The target is a bacterial nucleotidyltransferase domain-containing protein, or possibly one domain of it: MNPKKIDLSQIINAILREVDAEKVILFGSRARGDNKPTSDLDLLVIEKGKFSKERSRWNETKKIRMALKDYKISKDILVFTEEEVNYWKDSINHIIPTCLEEGKVLYERS

The starting design is a 63-residue minibinder: MTKEEYAKLFEKDMKRKNPNIVSGEFDPDTNRYTLIYKDGSRKSFLFRIIRGYIAPLEEEEDQ

Folding the sequences together gives this model.
């Protein structure tokens, strides 16, 4: 069978093992449907609660990148809190409203 | 578009969203963007452009 193909369900499960995500949104060409097999994997991971020394944005992002390291494509992994998403959602030229408008929700808690 | 050009767009948008914002300053040496508010307070971001979109990260008080 094909080596390490992109399987979104397996990707979501891998992310959820590492972080306590509220929502995971696919964005970019793969969400629009104009992607190629080599296209970047673009994910927005939304978490509840503020970051801290015990749970930093950098460590959360690192855990996700390590969990997905065997996929041989470039990745844009964005980790934001719900508060940050609400802050940016009505911005112009910002990535967050773009993700919310064109993205596909791959996972949402509850 | 250059980061400086994106920074100008960001300032315009932030001032549109929040009338308490007086100005923004972009430091290309550090990629720091700072918003200055009417009350003299400041909020800083690491200024990132991802896929042609503005994606700043708010600086945390401790790392």
């Amino acid at each position: 069978m094909n080596p390490k193909k992109i399987d979104l369900s397996q990707i979501i499960n891998a992310i959820l093992r590492e972080v306590d995500a509220e929502k995971v949104i696919l964005f970019g060409s793969r969400a629009r449907g104009d992607n190629k097999p080599t296209s970047d994997l673009d994910l927005l991971v939304i978490e509840k609660g503020k970051f801290s020394k015990e749970r930093s944005r950098w460590n959360e992002t690192k855990k996700i990148r390590m969990a997905l390291k065997d996929y041989k494509i470039s990745k844009d992994i964005l980790v934001f809190t719900e508060e940050e998403v609400n802050y940016w959602k009505d911005s112009i030229n910002h990535i967050i409203p773009t993700c919310l408008e064109e993205g596909k929700v791959l996972y949402e808690r509850s | 578009m250059t980061k400086e050009e994106y920074a100008k767009l960001f300032e315009k948008d932030m001032k549109r969203k929040n009338p308490n914002i007086v100005s923004g300053e972009f430091d290309p040496d550090t990629n720091r963007y700072t918003l200055i508010y009417k009350d003299g307070s400041r909020k800083s971001f690491l200024f990132r452009i991802i896929r042609g979109y503005i994606a700043p990260l708010e600086e945390e008080e401790d790392q």

The binder's first helix lies against target residues Y87 and W88 and the loop from D90 to I92. Its fourth strand runs along target N93 to I95, while a loop reaches the acidic patch of target D40, D42 and D76. All structures and binding outcomes here are computer predictions, not measurements. Each variant is built on the incumbent, the best design so far, and edits always refer to the binder.

## Variant 1: K43R, P56K

K43 has no steady target contact, while P56 rests against target W88. After these edits, the binder likely binds far more loosely, and the model cannot place it reliably. Trading a compact ring for a flexible, charged chain beside tryptophan is a plausible cause, though the edits are not separated.

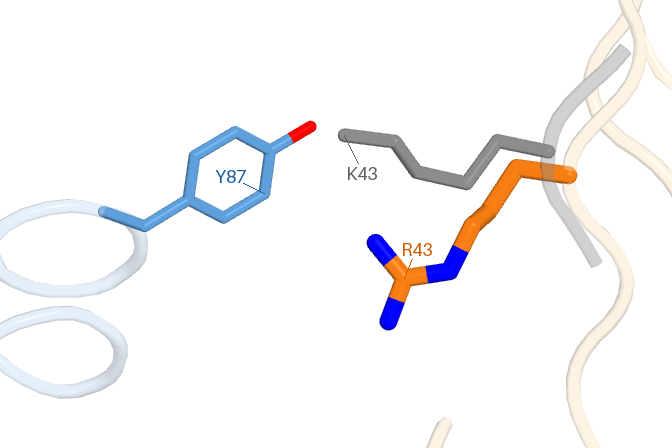
K43R near target Y87, with the old side chain gray, the new one orange and target residues blue. The close-ups each come from a single predicted structure, whose polar contacts are dashed; the description keeps to bonds found in a majority of the models.

## Variant 2: L9H, F45P, R51N, A55I

L9 grazes target N93, F45 contacts target W88, R51 forms salt bridges with the acidic patch, and A55 meets target I95. Together, the substitutions sharply reduce predicted affinity. No dependable pose emerges. Proline lacks the backbone NH used in strand pairing, so F45P may damage the binder's sheet, but any of the four could contribute.

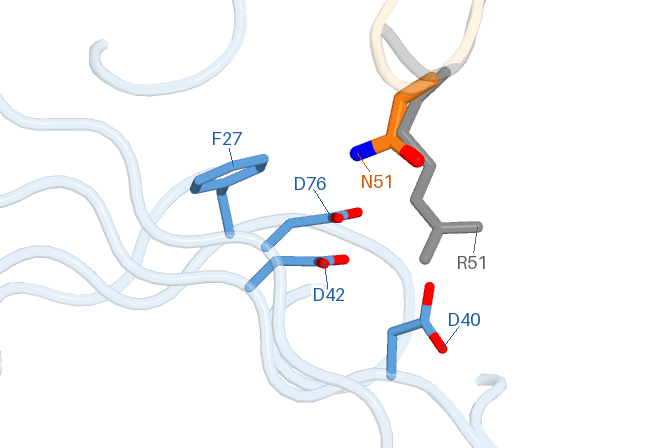
R51N with target F27, D40, D42 and D76.

## Variant 3: K17E, K43R, D62S, Q63R

K17 forms a salt bridge with target D90 and hydrogen bonds to target S91 and the Y87 backbone. K43 has no regular partner, and D62 and Q63 only brush target K53. Should these edits be adopted, the target is expected to be held more weakly. The pose becomes uncertain. I suspect the charge reversal beside D90, since the other positions contribute little contact.

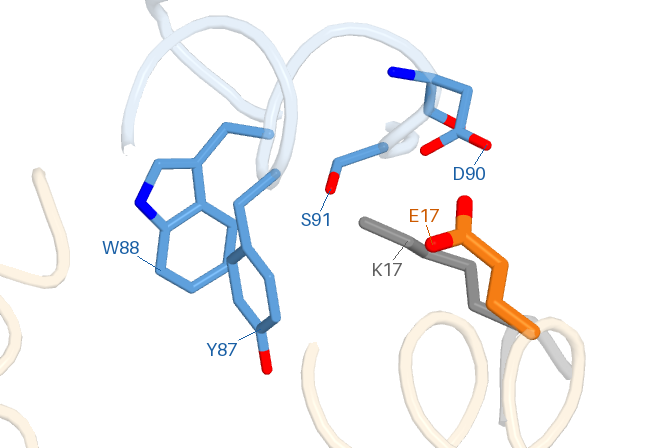
K17E with target Y87, W88, D90 and S91.

## Variant 4: R16V, I50Q, A55E, P56E

R16 hydrogen bonds to the target D90 backbone and leans on target I92. I50 skims target D76, L78 and I95, while A55 and P56 meet target I95 and W88, respectively. Per the model, binding moves steeply downward, with no trustworthy pose. Three nonpolar residues turn polar and a hydrogen bond donor disappears, so there are several possible causes.

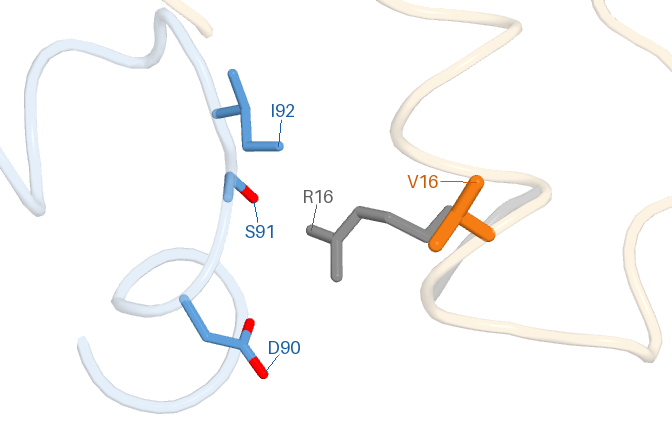
R16V with target D90, S91 and I92.

## Variant 5: K17D

This edit alone replaces the lysine that engages target Y87, D90 and S91. The way I see it, K17D is a large loss for predicted binding. The model finds no convincing placement. Aspartate is short, cannot donate lysine's hydrogen bonds and should repel D90, which supports the suspicion about K17E.

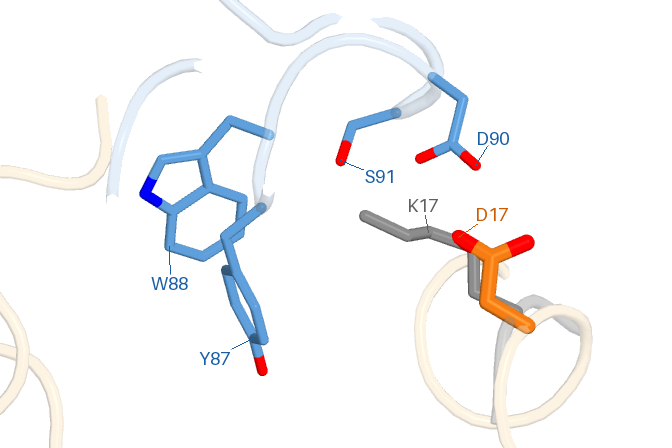
K17D with target Y87, W88, D90 and S91.

## Variant 6: R51N

R51 pairs its positive charge with target D40, D42 and D76. Swapped into the incumbent, R51N boosts predicted binding and is carried forward.

N51 only lightly touches target F27, D42 and D76, so the contacts do not explain the gain. Perhaps burying arginine among these carboxylates costs more in lost hydration and flexibility than the salt bridges repay. The result also suggests that variant 2 suffers from its other edits.

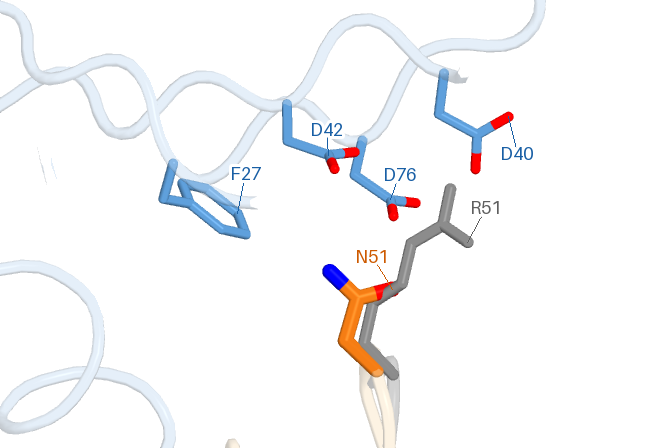
R51N beside target F27, D40, D42 and D76.

## Variant 7: I54F

I54 pairs its backbone with target N93 and I95 and sits against target N93 and H94. After I54F, the binder likely binds much more loosely, and its position is unresolved. Phenylalanine can make the same backbone bonds, so the cause is unclear. The larger ring may fit poorly with this particular set of neighbors.

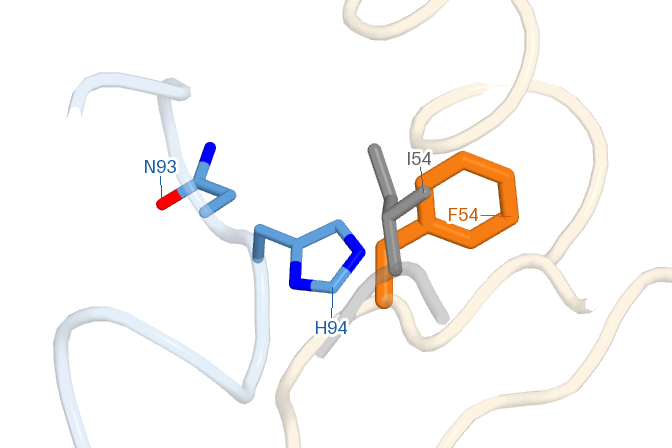
I54F with target N93 and H94.

## Variant 8: K17R, Y53T, E58W, E60L

K17 holds the target's D90 region, and Y53 covers target N93, H94, I95 and T98. E58 lies near the like-charged target E84, and E60 forms a salt bridge with target R57. These substitutions greatly reduce computed affinity, leaving no credible pose. With so much altered, this cannot tell us whether arginine could stand in for K17.

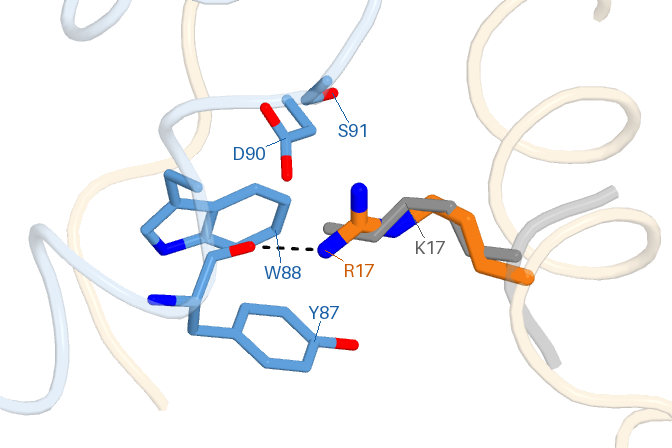
K17R with target Y87, W88, D90 and S91.

## Variant 9: D13E, N31D, Y53K, I54F

D13 contacts target S91 and I92, hydrogen bonding to the latter's backbone, and N31 has no lasting target contact. Y53 and I54 line the target's N93 to I95 stretch. Should this set be adopted, the target is predicted to be held more tightly, so all four edits join the incumbent.

E13 and F54 preserve their predecessors' contacts, and D31 stays off the target. K53 lies along target N93 to I95 but gives up T98. Binder K17 gains packing against target S91, while binder A55 leaves I95.

Notice that I54F, costly alone, is accommodated here. Replacing the neighboring tyrosine with a flexible lysine may let the strand settle differently, but no single edit can claim the gain.

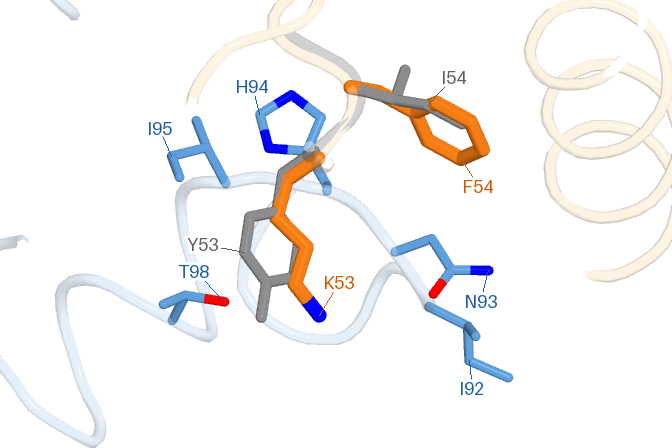
Y53K and I54F with target I92, N93, H94, I95 and T98.

## Variant 10: E13Y, I50W

E13 engages target S91 and I92, and I50 now nestles against target F27, D76 and L78. Per the model, binding falls far below the incumbent's. The binder adopts a different pose, with Y13 against target I92 and N93 and W50 lacking a stable contact. One or both rings may be too bulky for the original arrangement.

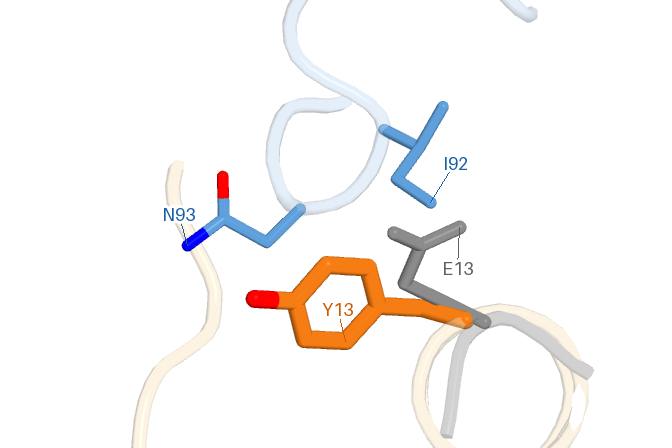
E13Y with target I92 and N93.

## Variant 11: K53Q

Binder K53 lies along target N93, H94 and I95. As I read the prediction, K53Q is a loss for binding. Q53 keeps those contacts and even adds a hydrogen bond to target T98, so the contacts offer no explanation. Lysine's charge or longer nonpolar stem may help in this background, and an added hydrogen bond need not be a net gain.

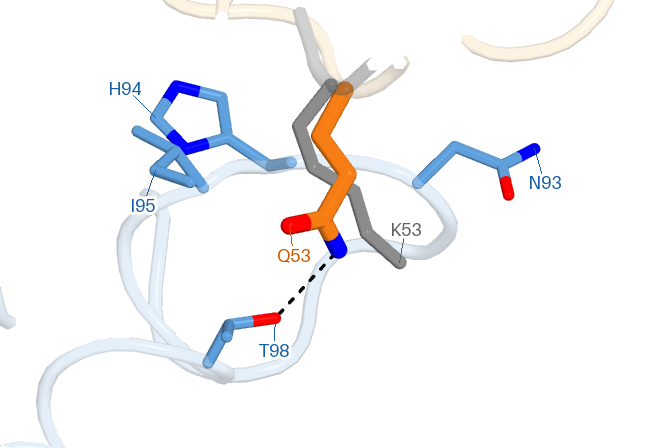
K53Q with target N93, H94, I95 and T98.

## Variant 12: E58M

Binder E58 sits close to target E84, another negative charge. Swapped into the incumbent, E58M severely impairs modelled binding, and no reliable pose remains. Removing a repulsion would not explain that. The glutamate may support the loop's shape or interact at longer range with the positive target R57.

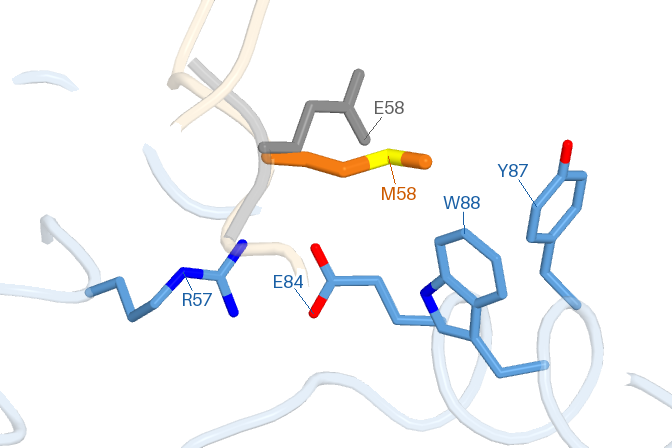
E58M with target R57, E84, Y87 and W88.

## Variant 13: I50M, K53M, P56L, L57E

I50 contacts target F27, D76 and L78, and binder K53 follows target N93 to I95. P56 touches target W88 and H94, and L57 meets target R57, W58 and F80. After these edits, the binder likely binds far more loosely, without a well-defined placement. Losing proline's rigidity or putting a carboxylate against aromatic rings could each be responsible.

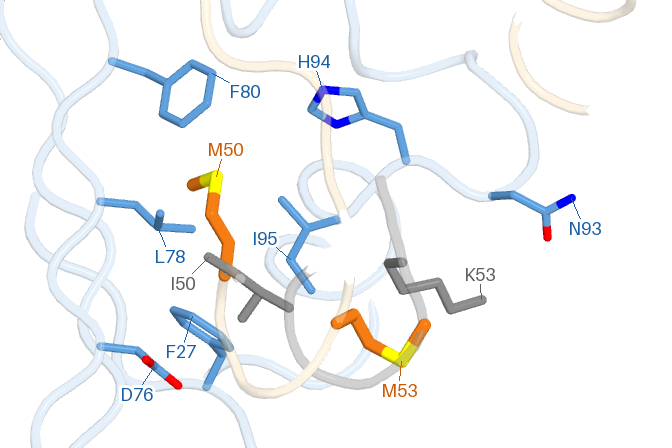
K53M and I50M with target F27, D76, L78, F80 and N93 to I95.

## Variant 14: N18D, E61D

N18 and E61 are loop residues with no persistent target contact. The paired substitutions enhance predicted affinity, and both are kept. Neither aspartate makes a steady contact either, so any explanation is indirect, perhaps involving loop conformation or overall charge.

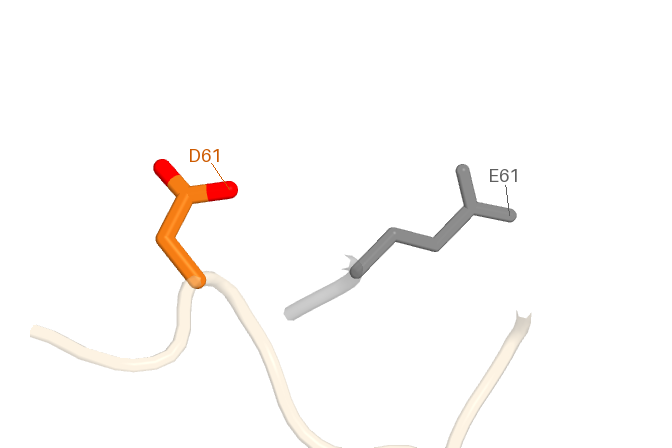
E61D, with no target residue close enough to draw.

## Variant 15: F45Y, F54E

F45 touches target W88, and F54 pairs with the target backbone while contacting N93 and H94. Should both edits be adopted, the target is expected to be held about equally tightly, so the incumbent stays.

Y45 still meets W88. E54 keeps the backbone bonds and N93 contact but loses H94, and binder R16 leaves target I92. Unless the edits offset each other, backbone pairing seems to matter more at position 54 than the ring does.

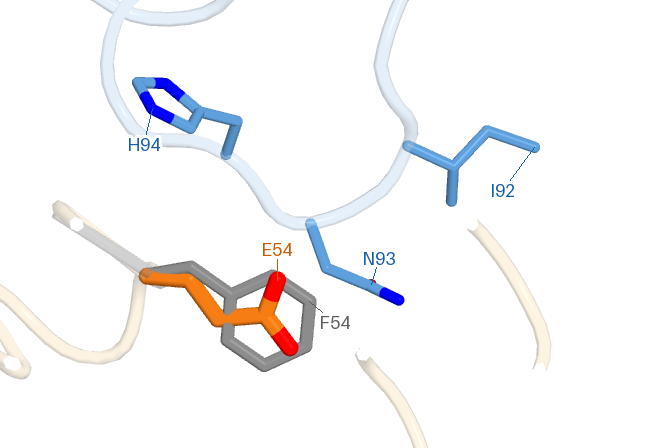
F54E with target I92, N93 and H94.

## Variant 16: F10A

F10, in the first helix, presses against target W88. Per the model, binding after F10A moves upward, and the edit is retained.

A10 has no steady target contact. Binder M14, R16 and F45 also lose packing against target Y87, I92 and W88, respectively. In exchange, binder E13 hydrogen bonds to target S91, R48 forms a salt bridge with target D76, and I50 gains packing on target L78. Removing the ring probably lets the binder shift into a better overall fit.

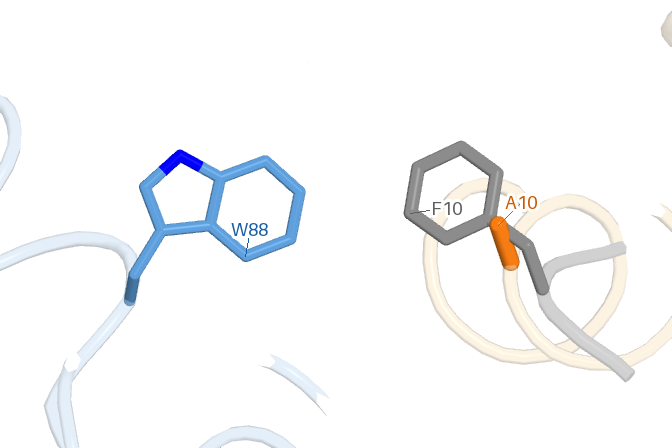
F10A with target W88.

## What the target wants

Variant 16 is the best design overall, with a confidently modelled interface and far stronger predicted binding than the start. It carries F10A, D13E, N18D, N31D, R51N, Y53K, I54F and E61D.

Its sequence is: MTKEEYAKLAEKEMKRKDPNIVSGEFDPDTDRYTLIYKDGSRKSFLFRIINGKFAPLEEEDDQ

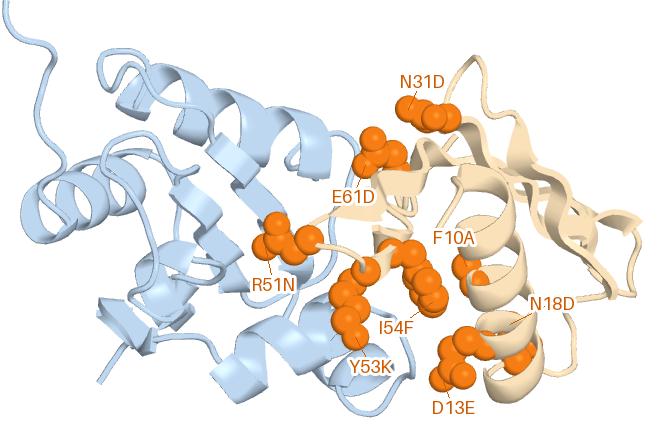
The final complex, with the target pale blue, the binder pale orange and side chains that differ from the start as orange spheres.

The predictions favor a binder strand that pairs through position 54 with the backbone of target N93 and I95. The side chain there depends on context, while lysine is preferred to glutamine at binder 53. On the helix, they favor K17 against target Y87 and D90, with E13 bonding to target S91.

The favored design also keeps moderately sized nonpolar residues on the target's aromatic surfaces: binder M14 and P56 on W88, I50 on F27 and L78, and L57 on F80. A small residue is preferred at binder 10. At the acidic patch, neutral N51 ends up hydrogen bonding to target D42, while binder R48 supplies the salt bridge to D76.

The predictions disfavor an acid at binder 17 and methionine in place of E58, whose backbone bonds to target R57 in the final model. Replacing P56, or placing large rings at 13 and 50, also looks risky, although those edits are tested only in combinations.